Mutations in a minibinder designed against Coprothermobacter nicotinamidase

The target is nicotinamidase from Coprothermobacter.

Target sequence: MIDFQPTDGLIVVDIQRDFCPGGTLAVPQGDEIIDVVNRIIKKAEEAGSVIVYTRDWHPENHLSFKAYGGIWPPHCVQWTPGAEFHPQLYLSEKGIILDKGTHPEFEAYSGFQGTGLHQIFKDRGVNRVFVVGLATDYCVKETAVDALRYRYETFVVADAVKGVNVNPDDSQKALQHIEDMGGKVILSQELLP

Starting binder sequence: RLLHITNMHVGKDVYEVDVEKDEDGIFEAYVYDANGEQIVDPFKDKDRDRALKKALAYLEARQ

Predicted starting complex, target first:
Amino acid sequence: MIDFQPTDGLIVVDIQRDFCPGGTLAVPQGDEIIDVVNRIIKKAEEAGSVIVYTRDWHPENHLSFKAYGGIWPPHCVQWTPGAEFHPQLYLSEKGIILDKGTHPEFEAYSGFQGTGLHQIFKDRGVNRVFVVGLATDYCVKETAVDALRYRYETFVVADAVKGVNVNPDDSQKALQHIEDMGGKVILSQELLP
Amino acid sequence: RLLHITNMHVGKDVYEVDVEKDEDGIFEAYVYDANGEQIVDPFKDKDRDRALKKALAYLEARQ
């Protein structure tokens, strides 16, 4: 049983309409994590943990799009419904929404990349982070890897993440990579009674 | 207070826009340059997206 503390950070990665069923870059069954993610958010909120919601917020000409040399269809385009958080996601009034990938020439899978996330966590005394959201094999992985590089004690909640799995083992490989770097992969039952 | 942080690039310059809701429920969009300096009075609106759009329109007009 792991109890959230005020010195914990919860990073809720990219639970946006375009990454869920019906979106332009849907993670299969990606919306199925939202109930457990909401329970985790509320637990962290009760404990006074720092809660950060990242979202992709791309210009129309982002380098990650196929028309501009990337591998993805257009997704999470600024000012479109696809970039909105999924309507069932619980947004804490104490939380921080952090946009990423806003520049056409820079990719930002990680919630730390090109953002003030590390500074936010330092200013609030965060030393332990928990990562949930979409997608296990992309933004979740890269966010967790950066947290480990910054020397946060880092947890990924395996039943609160979902992967794209272009290759069938991609989620498993992402979680293994995180563990190889010293991260911890847990289940939500470790956080929820 | 829910805080929303985004960035906008204008040519070679990058600006941070922070949108937060005050106690009266009014959204204020603050614009900071790369040095962290606030460069204009905040843009206000009862709607978060409109406050943000005012700040972005200001940045677009600088170039």
């Amino acid at each position: 049983m792991i109890d959230f503390q005020p010195t914990d950070g919860l990073i809720v990665v990219d639970i946006q309409r375009d990454f869920c069923p019906g979106g332009t870059l849907a993670v299969p069954q990606g919306d199925e994590i939202i109930d457990v993610v909401n329970r985790i958010i509320k637990k962290a909120e009760e404990a006074g943990s720092v809660i950060v919601y990242t979202r992709d917020w791309h210009p129309e000409n982002h380098l990650s799009f196929k028309a501009y040399g990337g591998i993805w269809p257009p997704h999470c385009v600024q000012w479109t419904p696809g970039a909105e958080f999924h309507p069932q996601l619980y947004l804490s009034e104490k939380g921080i929404i952090l946009d990423k990938g806003t520049h056409p020439e820079f990719e930002a899978y990680s919630g730390f990349q090109g953002t003030g996330l590390h500074q936010i966590f330092k200013d609030r005394g965060v030393n332990r982070v928990f990562v949930v959201g979409l997608a296990t094999d992309y933004c979740v992985k890269e966010t967790a890897v950066d947290a480990l590089r910054y020397r946060y004690e880092t947890f990924v909640v395996a039943d609160a993440v979902k992967g794209v799995n272009v290759n069938p083992d991609d989620s498993q490989k992402a979680l293994q990579h995180i563990e190889d770097m010293g991260g911890k992969v847990i289940l939500s039952q470790e956080l929820l009674p | 207070r829910l805080l929303h942080i985004t960035n906008m690039h204008v040519g070679k310059d990058v600006y941070e826009v922070d949108v937060e809701k005050d106690e009266d429920g009014i959204f204020e969009a603050y614009v900071y340059d790369a040095n962290g300096e606030q460069i204009v009075d905040p843009f206000k609106d009862k709607d978060r997206d409109r406050a943000l759009k005012k700040a972005l329109a200001y940045l677009e007009a600088r170039q």

All structures and binding effects described here, however plausible, are computed predictions and have not been measured.

Round 1 tests L2V, and the variant looks, in the prediction, like a worse binder than the starting design. L2, in the binder's first strand, makes a backbone hydrogen bond with target E93 and rests against target E93, G95 and I97. Valine loses these contacts and only grazes target I96. The backbone bonds from binder R1 to target E93 and from binder L3 to target G95 also disappear, although binder I5 gains contact with target I120. Leucine's longer reach probably helps hold down this end of the strand.

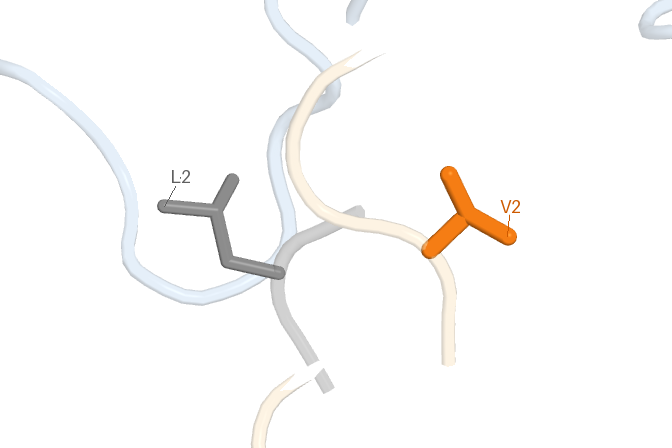
L2V is shown with the old binder laid onto the new pose and no target residue close enough to draw; close-ups show the old side chain in gray, the new one in orange and target residues in blue. Dashes in these pictures mark polar contacts in a single prediction; the text follows the consensus of the predictions, so the two can differ.

In round 2, H9T/L52Y is expected to lower affinity for the target sharply. In the running best, H9 of the binder's first strand lies against target H103, and L52 of its first helix lies against target W79. The variant has no reliable placement on the target. Losing the histidine ring or crowding the tryptophan with a tyrosine could each be responsible, and the pair does not separate them.

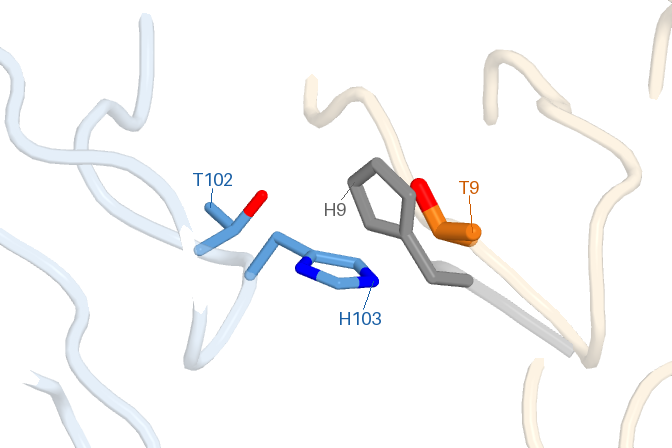
H9T is shown with target T102 and H103.

Round 3 introduces L3G, and predicted recognition of the target is much poorer than in the running best. Binder L3 forms backbone hydrogen bonds with target G95 and I97, and glycine keeps them, so the contacts do not explain the loss. One possibility is that glycine, which is flexible and a poor strand former, makes the binder's strand more costly to hold in register.

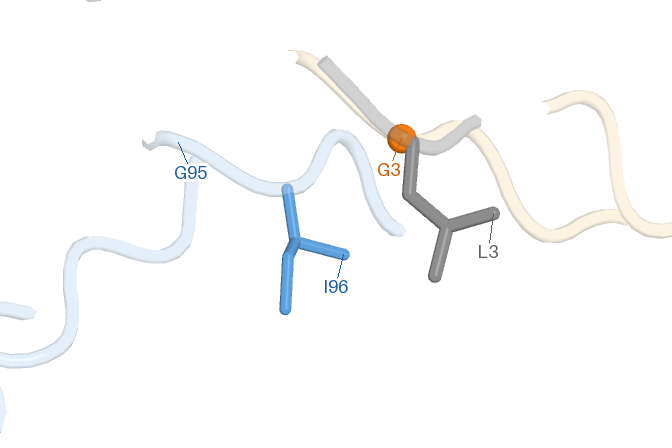
L3G is shown with target G95 and I96.

With T6I in round 4, predicted binding falls steeply. T6, in the binder's first strand, hydrogen-bonds to target D99 and sits snugly against it. Isoleucine is also branched and suits a strand, but it has no hydroxyl, and the variant finds no convincing bound arrangement. A larger nonpolar group beside the carboxylate is probably a poor substitute for a small hydrogen-bond donor.

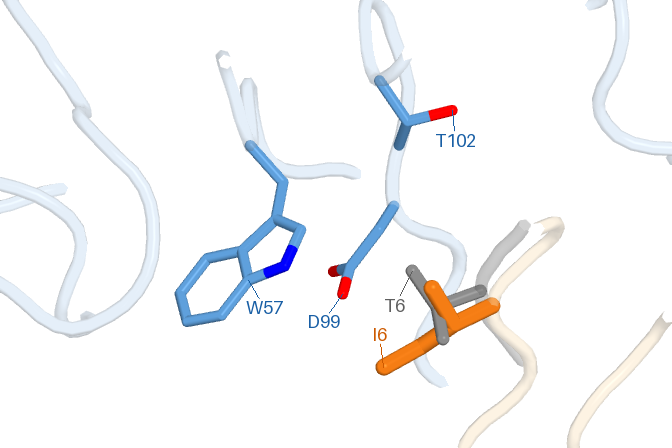
T6I is shown with target W57, D99 and T102.

In round 5, V40T/D49T is predicted to help binding. Position 40, in a binder loop, has no lasting target contact as either residue. Position 49, in the first helix, touches target W79 before and after. Elsewhere, binder K21 gains a salt bridge with target E93, while binder R1 loses its backbone bond to that residue. Neutral threonine may be a better neighbor for the tryptophan ring than charged aspartate, but neither mutation is tested alone. Both are carried forward in the new running best.

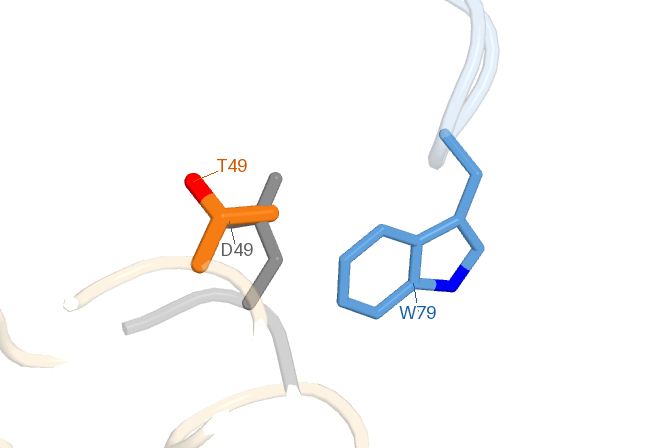
D49T is shown with target W79.

Round 6 tests L52V/K53L, which looks in the model like a far worse binder than the running best. Binder L52 and K53 both meet target W79 from the first helix, and with the substitutions no dependable complex emerges. Valine is shorter than leucine and less suited to a helix, while leucine lacks the length and positive charge with which lysine can lie along an aromatic ring. Either change could matter, and keeping this patch nonpolar is apparently not enough.

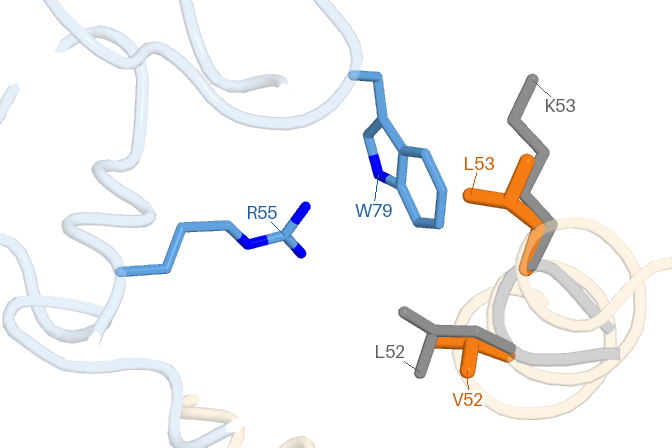
L52V/K53L is shown with target R55 and W79, with the variant laid onto the earlier design's pose.

In round 7, T6E is expected to reduce affinity greatly. The hydrogen bond and close fit between binder T6 and target D99 give way to an uncertain placement of the whole binder. Glutamate would bring a negative charge next to the aspartate. Like isoleucine, it is also larger than threonine and lacks the hydroxyl, which may be the common cause.

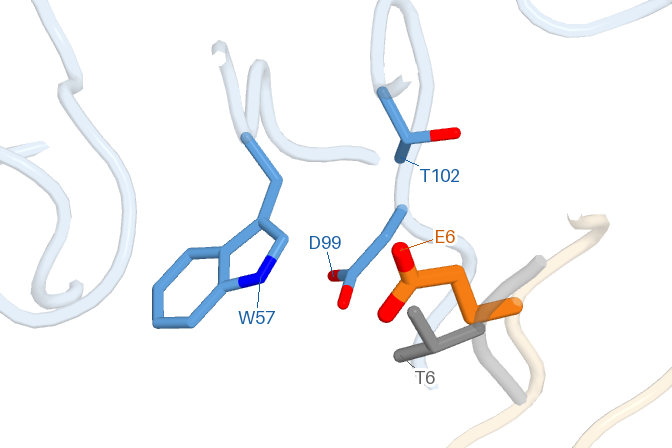
T6E is shown with target W57, D99 and T102.

Round 8 introduces H4Q, and modelled recognition of the target is far poorer than in the running best. H4, in the binder's first strand, hydrogen-bonds to target R55 and D99 and nestles against target I97 and D99. Glutamine keeps the I97 contact and the bond to D99, but loses the bond to R55 and the close fit against D99. The rigid imidazole, able to donate and accept hydrogen bonds at once, seems to link these oppositely charged residues in a way that a flexible amide does not.

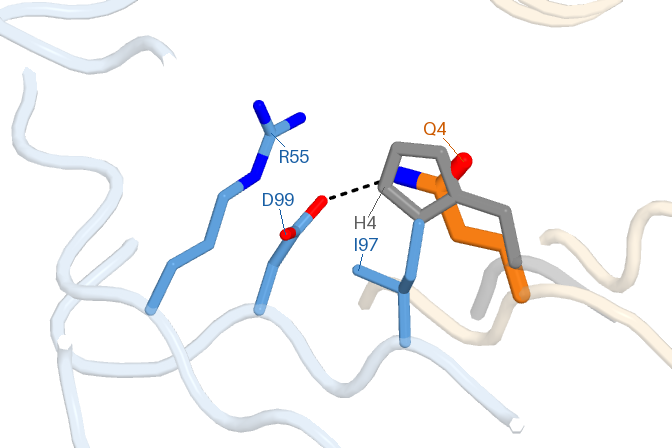
H4Q is shown with target R55, I97 and D99.

With N7G/L52Y in round 9, computed binding goes down by a wide margin. In the running best, binder N7 in the first strand has a hydrogen bond involving backbone with target T102, and binder L52 contacts target W79. The variant cannot be positioned with any certainty. L52Y is shared with round 2, which casts suspicion on the bulky tyrosine, but it is never isolated, and glycine could also loosen the strand.

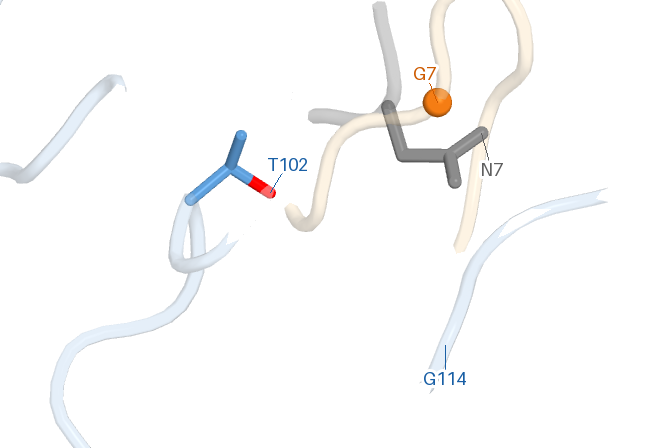
N7G is shown with target T102 and G114, with the variant laid onto the earlier design's pose.

In round 10, T6R is predicted to hinder binding severely. Arginine might in principle replace the hydrogen bond from binder T6 to target D99 with a salt bridge, yet no credible bound pose results. Nonpolar, acidic and basic replacements all fare badly here, which suggests that the site depends on threonine's small size and well-placed hydroxyl more than on complementary charge.

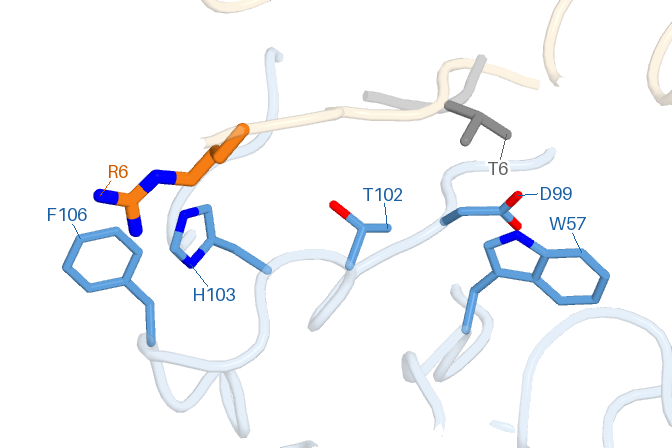
T6R is shown with target W57, D99, T102, H103 and F106, with the variant laid onto the earlier design's pose.

Round 11 tests I5V, and the modelled variant looks like a worse binder than the running best. Valine preserves the backbone hydrogen bonds that binder I5 makes with target I97 and D99, as well as its contact with target L98. The differences appear at binder L2, which loses its backbone bond to target E93 and its contacts with G95 and I97, and meets target I120 instead. Removing a methyl group may let the strand settle differently, loosening its start.

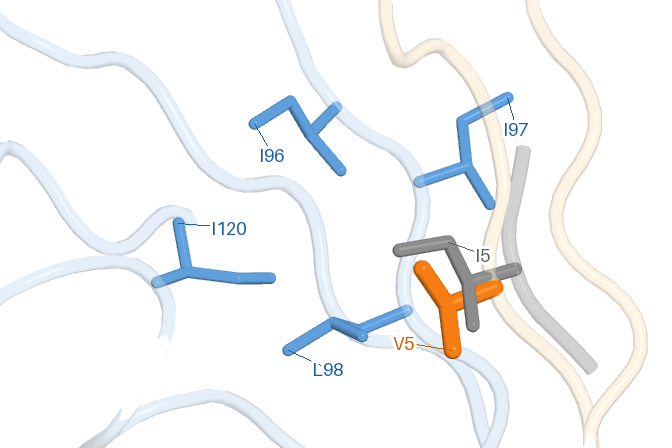
I5V is shown with target I96, I97, L98 and I120.

In round 12, L3H is expected to raise affinity for the target. Binder L3 at this stage touches target I96 in addition to making backbone bonds with target G95 and I97, and histidine does the same. The gain is therefore not evident from the contacts. The ring may offer enough surface to cover I96, which glycine cannot, while tolerating solvent better than leucine. L3H joins the running best.

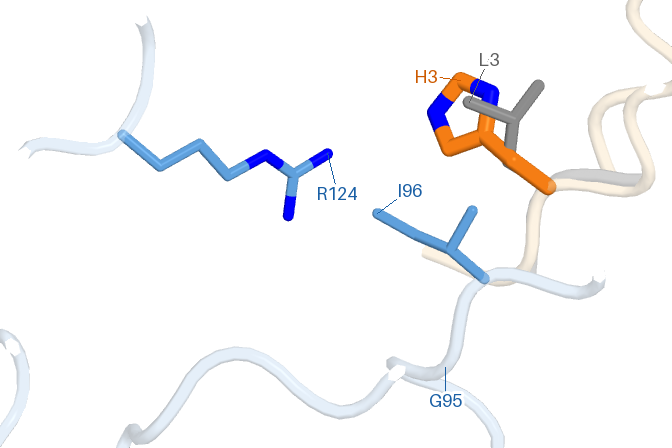
L3H is shown with target G95, I96 and R124.

Round 13 introduces H9Y, and predicted recognition of the target is about equal to that of the running best. Binder H9 now lies against target H103 and F106, and tyrosine contacts the same residues. A flat aromatic ring of either kind appears adequate for this patch. The running best retains histidine.

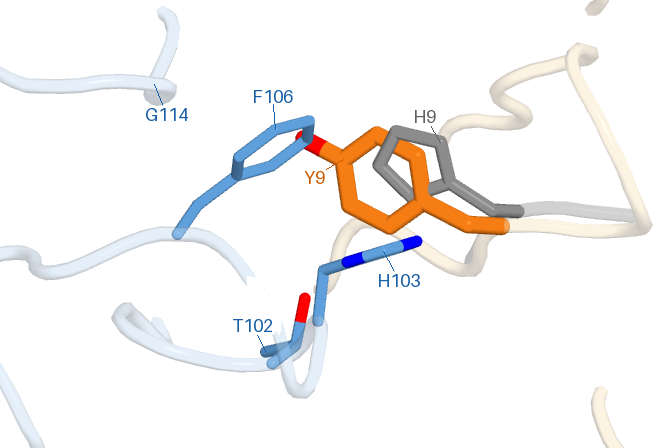
H9Y is shown with target T102, H103, F106 and G114.

With K12G in round 14, predicted binding goes up. Position 12 lies in a binder loop, and neither lysine nor glycine has a persistent target contact. Binder H9 gains a hydrogen bond and close contact with target T102, binder N7 loses its bond to T102, and binder L2 gains side-chain contact with target E93. The effect is presumably indirect, perhaps because glycine eases the turn that follows the first strand. K12G is carried forward.

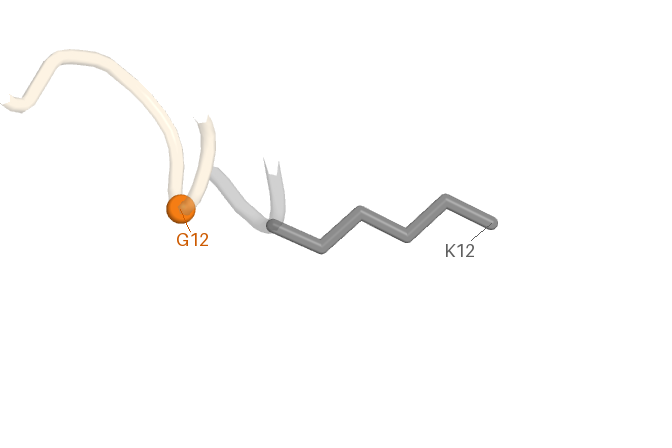
K12G is shown with the old binder laid onto the new pose and no target residue close enough to draw.

In round 15, H3N/T49Q is predicted to hinder binding greatly. Asparagine keeps the backbone bonds of binder H3 to target G95 and I97 but no longer reaches target I96. Glutamine only brushes target W79 and E84, whereas binder T49 sits firmly against W79. Binder L2 also loses contact with target L91. Binder N7 regains its bond to target T102, and binder R48 is no longer close to the like-charged target R55, but these changes evidently do not compensate. Reduced nonpolar contact at both mutated sites is a plausible cause, with the share of each unknown.

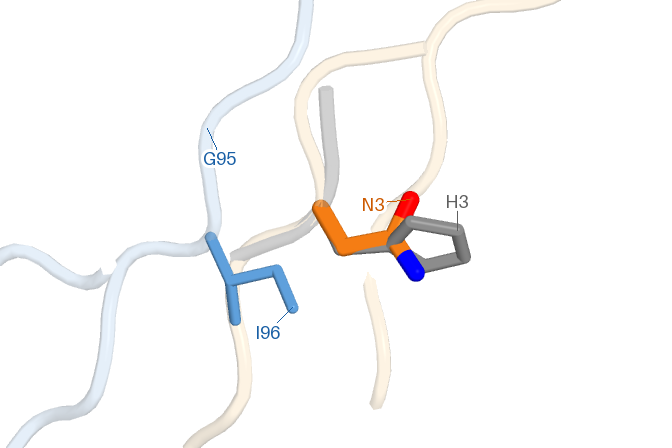
H3N is shown with target G95 and I96.

Round 16 tests H4D, which looks in the prediction like a much worse binder than the running best. In place of the bonds from binder H4 to target R55 and D99 and its contact with target I97, the model offers no settled complex. Aspartate could attract R55, but it is short, cannot normally donate a hydrogen bond and would repel D99. As with glutamine, the result suggests that serving both partners matters.

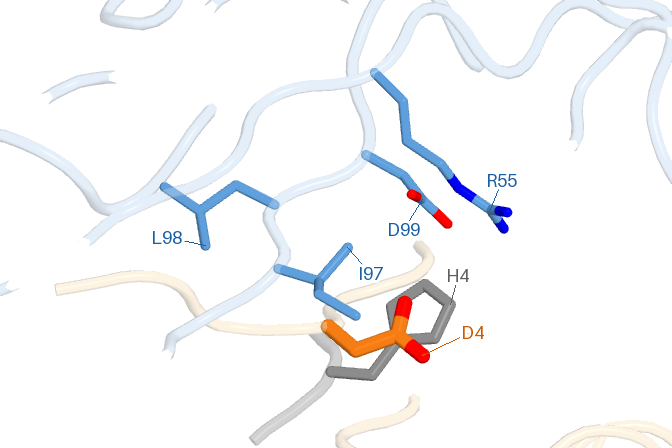
H4D is shown with target R55, I97, L98 and D99, with the variant laid onto the earlier design's pose.

The best design overall is the one from round 14, which carries L3H/K12G/V40T/D49T. It is predicted to bind far better than the starting design, and its interface is modelled with confidence.

Final binder sequence: RLHHITNMHVGGDVYEVDVEKDEDGIFEAYVYDANGEQITDPFKDKDRTRALKKALAYLEARQ

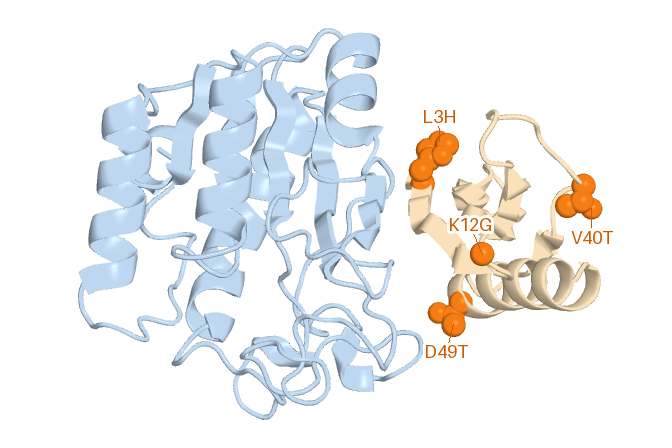
The whole final complex is shown with the target in pale blue, the binder in pale orange and the side chains that differ from the start as orange spheres.

For this target, the predictions favor a binder strand that pairs through its backbone with target E93, G95, I97 and D99. Along that strand, they favor leucine over valine at position 2, reaching target L91 and I97, and a substantial side chain at position 3, with histidine the best tried, to cover target I96. Position 4 needs histidine to link target R55 and D99, position 5 prefers isoleucine to valine beside target L98, and position 6 needs threonine's compact hydroxyl-bearing side chain at target D99. Position 9 accepts histidine or tyrosine against target H103.

The other main anchor is target W79, which the final model surrounds with binder M8, T49, L52, K53 and L56. The preferences at positions 49, 52 and 53 rest on paired mutations and are less certain. Binder K21 adds a salt bridge to target E93, and glycine is favored over lysine at loop position 12, away from the interface. The predictions argue against shortening the nonpolar side chains of the pairing strand, putting glycine within it, placing acidic residues at positions 4 or 6, and substituting larger residues at position 6, even one whose charge complements target D99.